Designing a minibinder against a BolA family protein

The target was a BolA family transcriptional regulator from Gammaproteobacteria: MNEIIIKNKIEEAIDCIDVQVMGDGYHFNVIVVAITFENLSRVRRQQLIYDIFAEEIKSGELHALSIKTLTPSEAAKV

The starting design was a minibinder of 72 residues: QNPISKESGEKIYEAIQLFYDILDEMGPSPDQNDKIDRLSEEMMRRFYELGRKGPSTEELERIVRELLRRLQ

The site spanned a helical stretch of the target from Arg42 to Ser59, the loop after it, and a strand from Ala64 to Lys68. Target Val43, Tyr50 and Ile57 offered hydrophobic surface to the binder's first two helices, with charged Arg42, Arg44 and Lys58 nearby.

All structures and effects on binding described here were computed, not measured. Each design made changes to the best binder so far, called the baseline.

1. The first design put alanine in place of Tyr20, which lay against target Val43, Gln46, Gln47 and Tyr50, and histidine in place of Met44, which touched target Tyr50. The modelled interface improved greatly, and this became the baseline. Ala20 made little contact, but His44 settled against target Ile57 and Leu62 through Leu65, hydrogen bonding to the backbone of both leucines. The binder's N-terminal loop also engaged target Ser59 and Gly60. The histidine's reach and relief of crowding at position 20 may both have contributed.

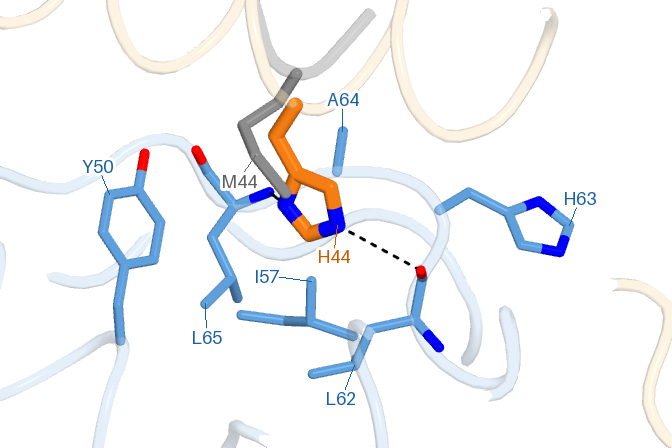
Histidine (orange) in place of Met44 (gray), with target Tyr50, Ile57 and Leu62 through Leu65 in blue. In every panel, a dashed line is a polar contact in that particular model; the text goes by what most predictions agree on, which may be fewer bonds.

2. Next came phenylalanine in place of Ser40, a hydrogen-bond partner of target Gln46, and serine in place of His44, which rested along target Leu62 through Leu65. The modelled interface stayed about level, so the baseline stood. Phe40 covered target Val43, Gln46 and Tyr50, while Ser44 kept only a bond to the target's Leu65 backbone. Packing gained at one position may have offset packing lost at the other.

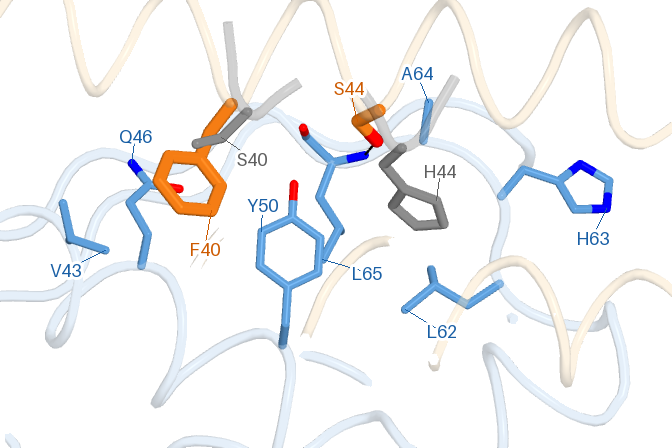
Serine in place of His44 and phenylalanine in place of Ser40, with target Val43, Gln46, Tyr50 and Leu62 through Leu65.

3. Valine went in place of Ile4, which touched target Ser59 and Gly60, and glutamine in place of Glu10, which formed a salt bridge with target Lys58. The pair was predicted to be harmful and was dropped. Val4 kept the same contacts, and Gln10 held the lysine through a hydrogen bond. These small differences did not clearly explain the result.

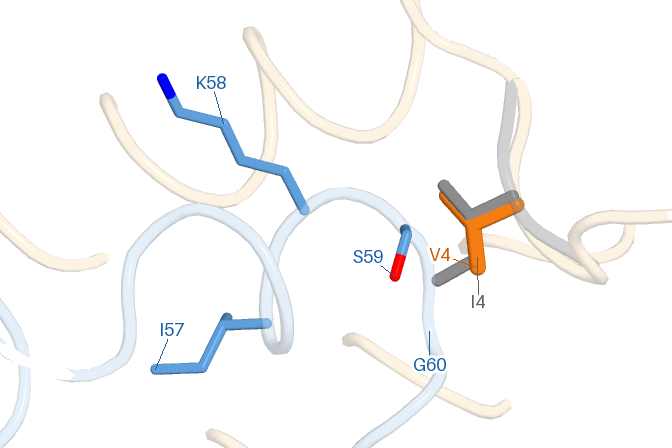
Valine in place of Ile4, beside target Ile57 through Gly60.

4. This design had tryptophan in place of Pro3, which sat against target Gly60, and phenylalanine in place of Met43, which grazed target Tyr50. The modelled interface deteriorated sharply. Trp3 reached target Ser59 through Glu61, but Phe43 found no lasting contact, and binder His44 lost its packing against target Leu65. Either bulky ring may have disturbed the fit.

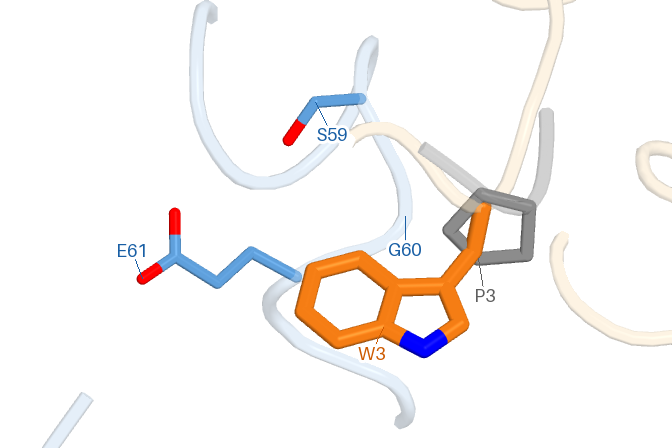
Tryptophan in place of Pro3, beside target Ser59, Gly60 and Glu61.

5. Valine was tried in place of Ala20, which brushed target Val43, Arg44 and Gln47, with glutamine in place of Asp34, which brushed target Arg42 and Lys68. Together they were predicted to be harmful. Val20 pressed against target Val43, Gln47 and Tyr50, Gln34 stayed peripheral, and the binder's N-terminal loop lost contacts with target Ser59 and Gly60. Extra bulk at position 20 may have shifted how the binder sat.

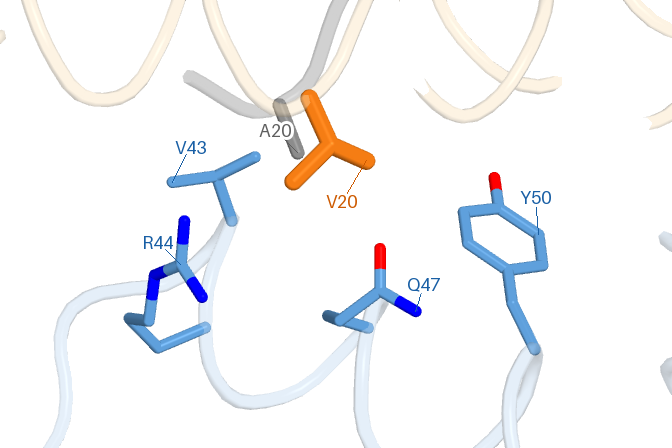
Valine in place of Ala20, with target Val43, Arg44, Gln47 and Tyr50.

6. The changes were tyrosine in place of Ile16, which touched target Tyr50, and lysine in place of Arg45, which skimmed target His63 and Ala64. The modelled interface deteriorated. Tyr16 bonded to the target's Gln47 backbone and Lys45 met target Ala64, but binder Tyr13 lost its bond to the target's Tyr50 backbone. Accommodating the new hydroxyl possibly cost an existing interaction.

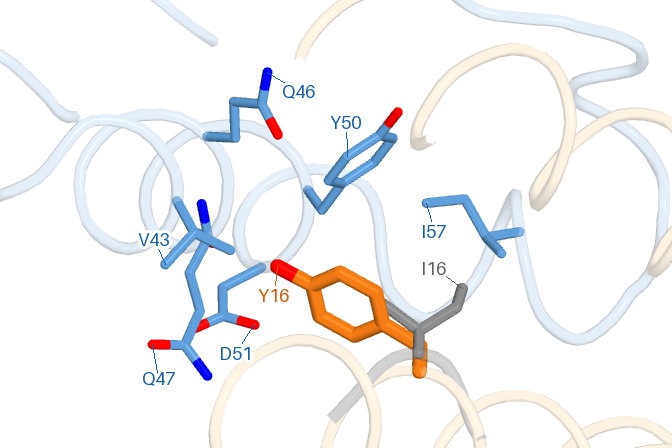
Tyrosine in place of Ile16, with target residues including Gln47, Tyr50 and Ile57.

7. Glutamine in place of Glu10, the partner of target Lys58, was combined with alanine in place of Tyr48, which touched target Gly60 and hydrogen bonded to target His63. This was predicted to be very harmful. Gln10 hardly reached the lysine, Ala48 kept only some contact with the histidine, and the binder's N-terminal loop lost contacts with target Ser59 and Gly60. The tyrosine may have helped support this end of the interface.

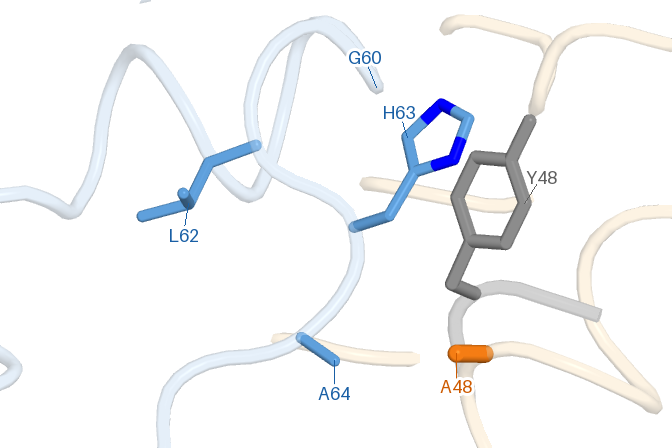
Alanine in place of Tyr48, with target Gly60, Leu62, His63 and Ala64.

8. Proline went in place of Asn2, which touched target Ser59, and phenylalanine in place of Ser40, which bonded to target Gln46 and, through its backbone, Tyr50. The modelled interface improved, and both changes entered the baseline. Pro2 stayed against target Ser59, Phe40 lay across target Val43, Gln46 and Tyr50, and binder Ile36 gained contact with target Arg42 and Val43. The ring probably buried more hydrophobic surface, this time with His44 intact, while proline may have stiffened the loop.

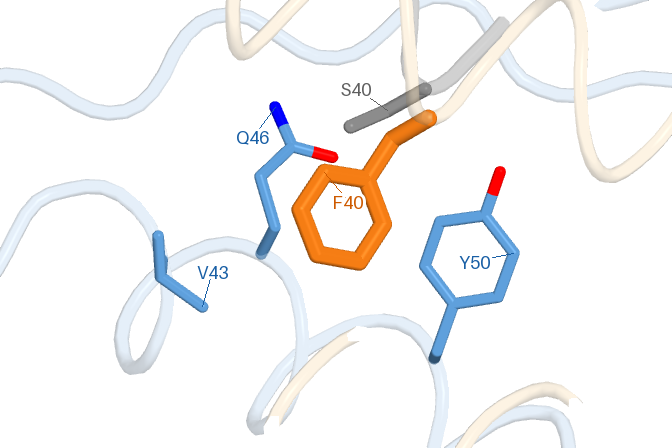
Phenylalanine in place of Ser40, with target Val43, Gln46 and Tyr50.

9. This design carried valine in place of Ile36, which met target Arg42 and Val43, and alanine in place of Tyr48, which met target Gly60 and His63. It was predicted to be harmful. Val36 kept its partners, whereas Ala48 lost the glycine contact and the hydrogen bond to the histidine. Binder Pro2 and Pro3 also came away from the target. The resemblance to design 7 made the alanine the likelier cause.

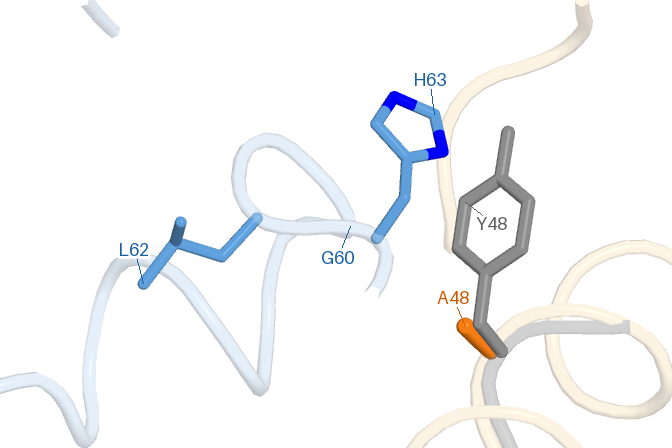
Alanine in place of Tyr48, beside target Gly60, Leu62 and His63.

10. Proline was put in place of Ala20, which lightly touched the target helix, and aspartate in place of Glu41, which bonded to target His27 and Ser66 and lay against Leu65. A large deterioration of the modelled interface followed. Pro20 touched target Gln47, and the shorter Asp41 reached only target Ser66. Proline lacks the backbone hydrogen a helix needs and may have strained the binder's first helix, though its effect was not isolated.

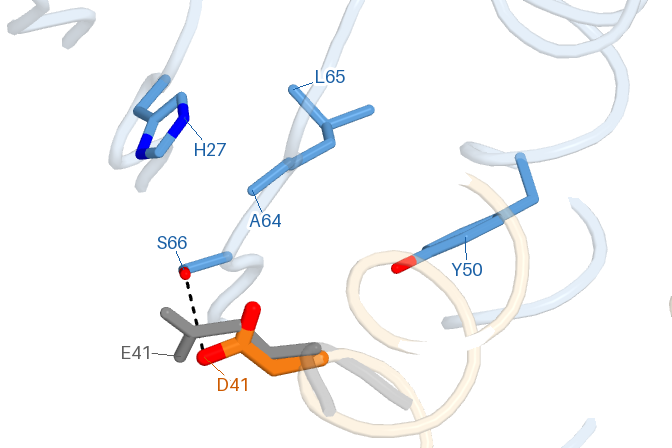
Aspartate in place of Glu41, with target His27, Tyr50 and Ala64 through Ser66.

11. Alanine in place of Glu41, the link to target His27 and Ser66, accompanied serine in place of His44, which nestled among target Tyr50, Ile57 and Leu62 through Leu65. The modelled interface deteriorated. Ala41 touched only target Ser66, and Ser44 retained just its bond to the target's Leu65 backbone. Serine was probably too small for the space, and unlike in design 2, no newly added ring could compensate.

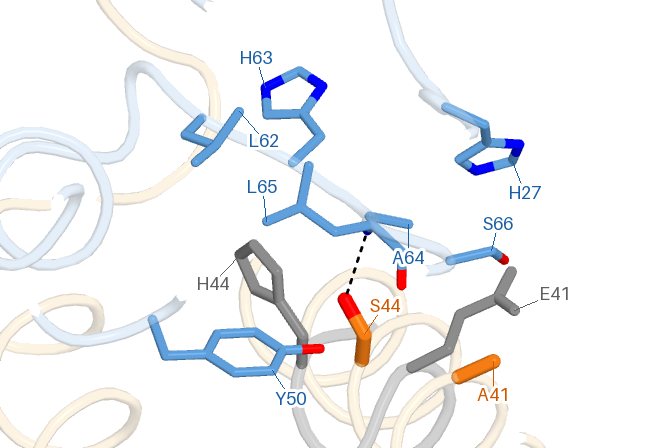
Serine in place of His44 and alanine in place of Glu41, with target His27, Tyr50 and Leu62 through Ser66.

12. Here glutamine in place of Glu10, the salt-bridge partner of target Lys58, came with alanine in place of Asp31, which had no stable contact. The pair was predicted to be harmless but offered no gain, and was not kept. Gln10 hydrogen bonded to the lysine, and Ala31 stayed clear of the target. The salt bridge therefore seemed dispensable, casting suspicion on Val4 and Ala48 in designs 3 and 7, although those used an earlier baseline.

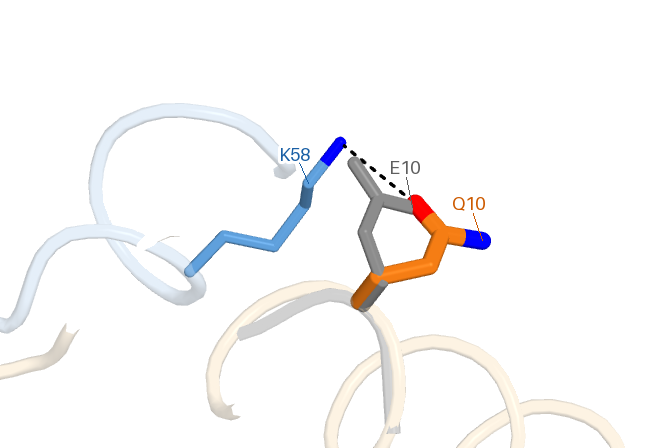
Glutamine in place of Glu10, beside target Lys58.

13. Threonine went in place of Asp21, which formed a salt bridge with target Arg44, and methionine in place of Phe40, which covered target Val43, Gln46 and Tyr50. These changes were predicted to be harmful. Thr21 only grazed target Gln47, and Met40 no longer reached target Val43. The lost charge pair, the reduced hydrophobic cover or both could have been responsible.

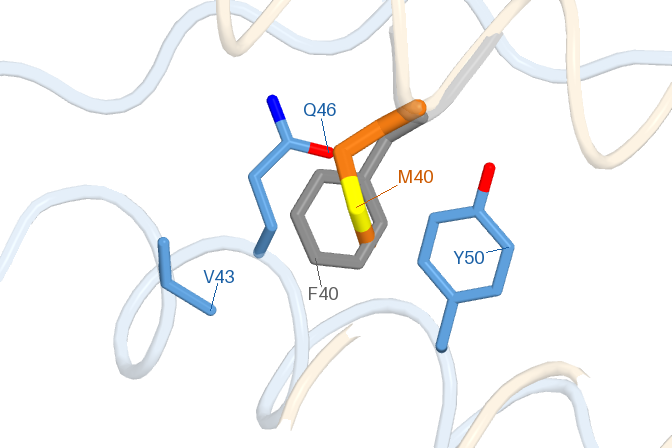
Methionine in place of Phe40, with target Val43, Gln46 and Tyr50.

14. The next design had phenylalanine in place of Ile16, by now only skimming target Tyr50 and Ile57, and methionine in place of Leu23, which touched target Val43. The modelled interface was essentially unchanged, and the baseline stayed. Phe16 met its neighbours more fully and Met23 kept the valine contact, but binder Met43 lost target Tyr50. One hydrophobic contact may simply have been traded for another.

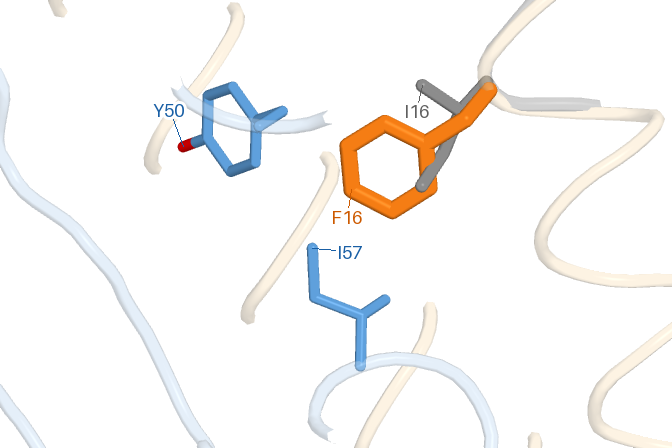
Phenylalanine in place of Ile16, with target Tyr50 and Ile57.

15. Tryptophan was tried in place of Asp34, at the fringe of target Arg42 and Lys68, with leucine in place of Glu41, which bonded to target His27 and Ser66. The changes were predicted to be harmless, though not helpful enough to keep. Trp34 made no lasting contact, and Leu41 rested against target Ser66. The glutamate's hydrogen bonds were apparently not essential, which pointed toward Pro20 and Ser44 in designs 10 and 11.

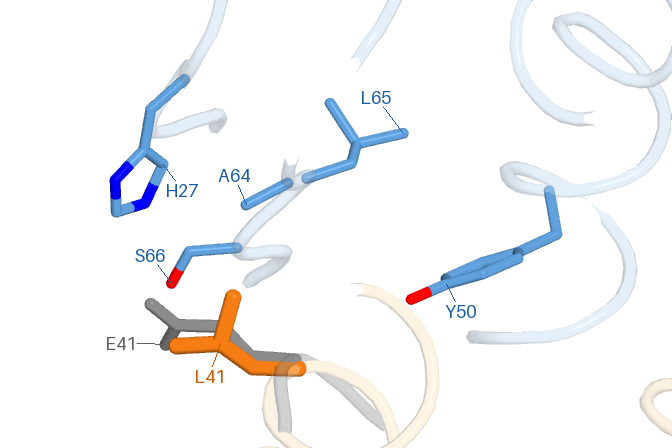
Leucine in place of Glu41, with target His27, Tyr50 and Ala64 through Ser66.

16. Histidine went in place of Tyr13, which bonded to target Asp51 and the Tyr50 backbone and touched Ala54 and Lys58. With it came leucine in place of Phe40, the ring over target Val43, Gln46 and Tyr50. The modelled interface deteriorated severely. His13 retained only target Lys58, and Leu40 only target Gln46. Both smaller side chains probably fell short of the surface around target Tyr50, but their shares of the loss could not be separated.

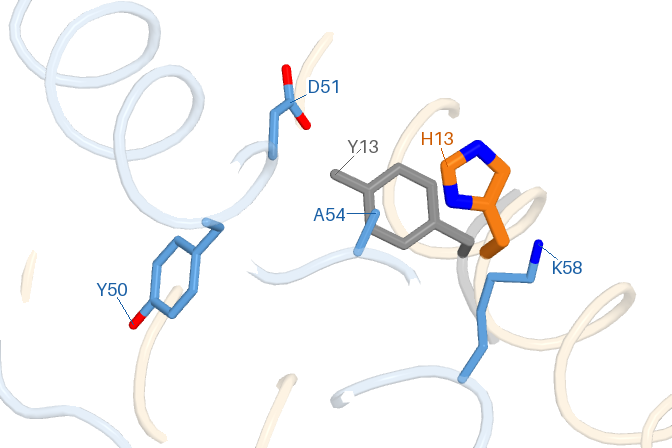
Histidine in place of Tyr13, with target Tyr50, Asp51, Ala54 and Lys58.

17. This design put tryptophan in place of Asp37, which paired with target Arg42 and bonded to Gln46, and asparagine in place of Tyr48, which met target Gly60 and His63. The combination was predicted to be harmful. Trp37 lay against target Gln46, Lys68 and Leu70, Asn48 touched only target His63, and binder Pro2 and Pro3 lost their contacts. The new packing seemingly could not repay the lost polar bonds and looser loop.

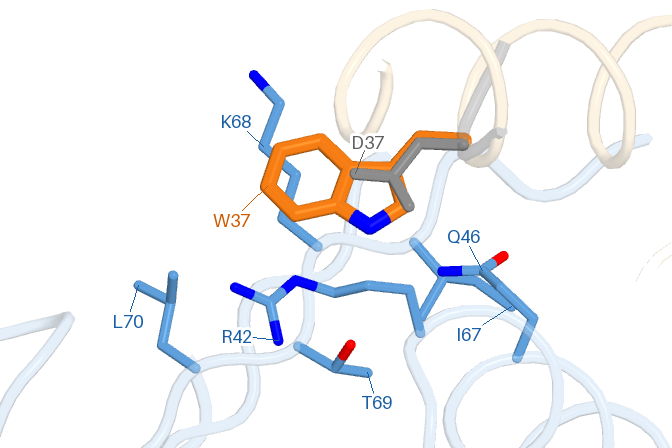
Tryptophan in place of Asp37, with target Arg42, Gln46 and Ile67 through Leu70.

18. Phenylalanine went in place of His44, which bonded to the backbone of target Leu62 and Leu65, and threonine in place of Tyr48, which met target Gly60 and His63. The modelled interface held roughly steady, leaving the baseline as it was. Phe44 filled the histidine's space without its hydrogen bonds, and Thr48 bonded to the target's His63 backbone. This suggested that bulk mattered most at position 44, and that a hydrogen bond might let a smaller residue serve at 48.

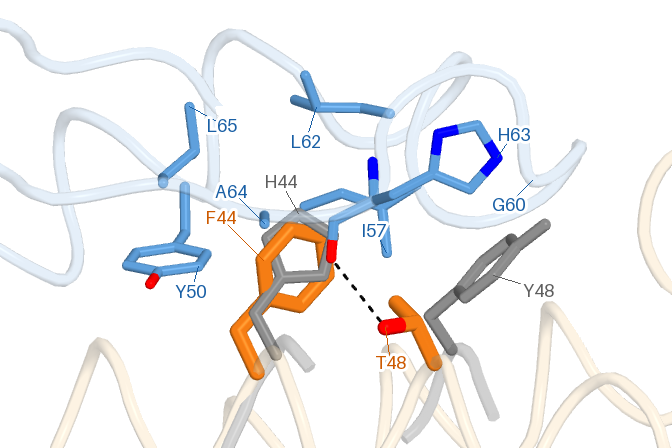
Phenylalanine in place of His44 and threonine in place of Tyr48, with target Tyr50, Ile57, Gly60 and Leu62 through Leu65.

The best binder overall was design 8, which carried Pro2, Ala20, Phe40 and His44. Its modelled interface was confidently predicted and greatly improved over the start.

Its sequence was: QPPISKESGEKIYEAIQLFADILDEMGPSPDQNDKIDRLFEEMHRRFYELGRKGPSTEELERIVRELLRRLQ

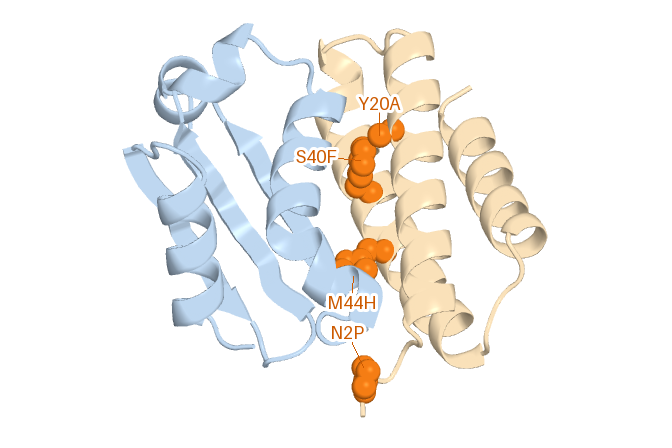
The final complex, with the target pale blue, the binder pale orange and side chains that differ from the start as orange spheres.

For this target, the predictions favored a binder built around well-placed rings. These were Tyr13 bonding to target Asp51 and the Tyr50 backbone, Phe40 covering target Val43 and Tyr50, and histidine, or possibly phenylalanine, at position 44 filling the space beside target Ile57 and Leu62. They also favored a small residue at binder position 20, a side chain at 48 able to hydrogen bond with target His63, and an N-terminal loop with Pro3 and Ile4 lying along target Ser59 and Gly60. Binder aspartates 21, 24 and 37 complemented target Arg44 and Arg42, whereas the charges at binder positions 10 and 41 appeared negotiable.

Because changes came in pairs, the things to avoid remained inferences. The predictions disfavored designs with smaller side chains at binder positions 13 or 40, alanine or asparagine at 48, or valine or proline at 20, and serine looked too small at 44. Adding large rings at positions 3, 16, 34, 37 or 43 brought no predicted gain in the combinations tried.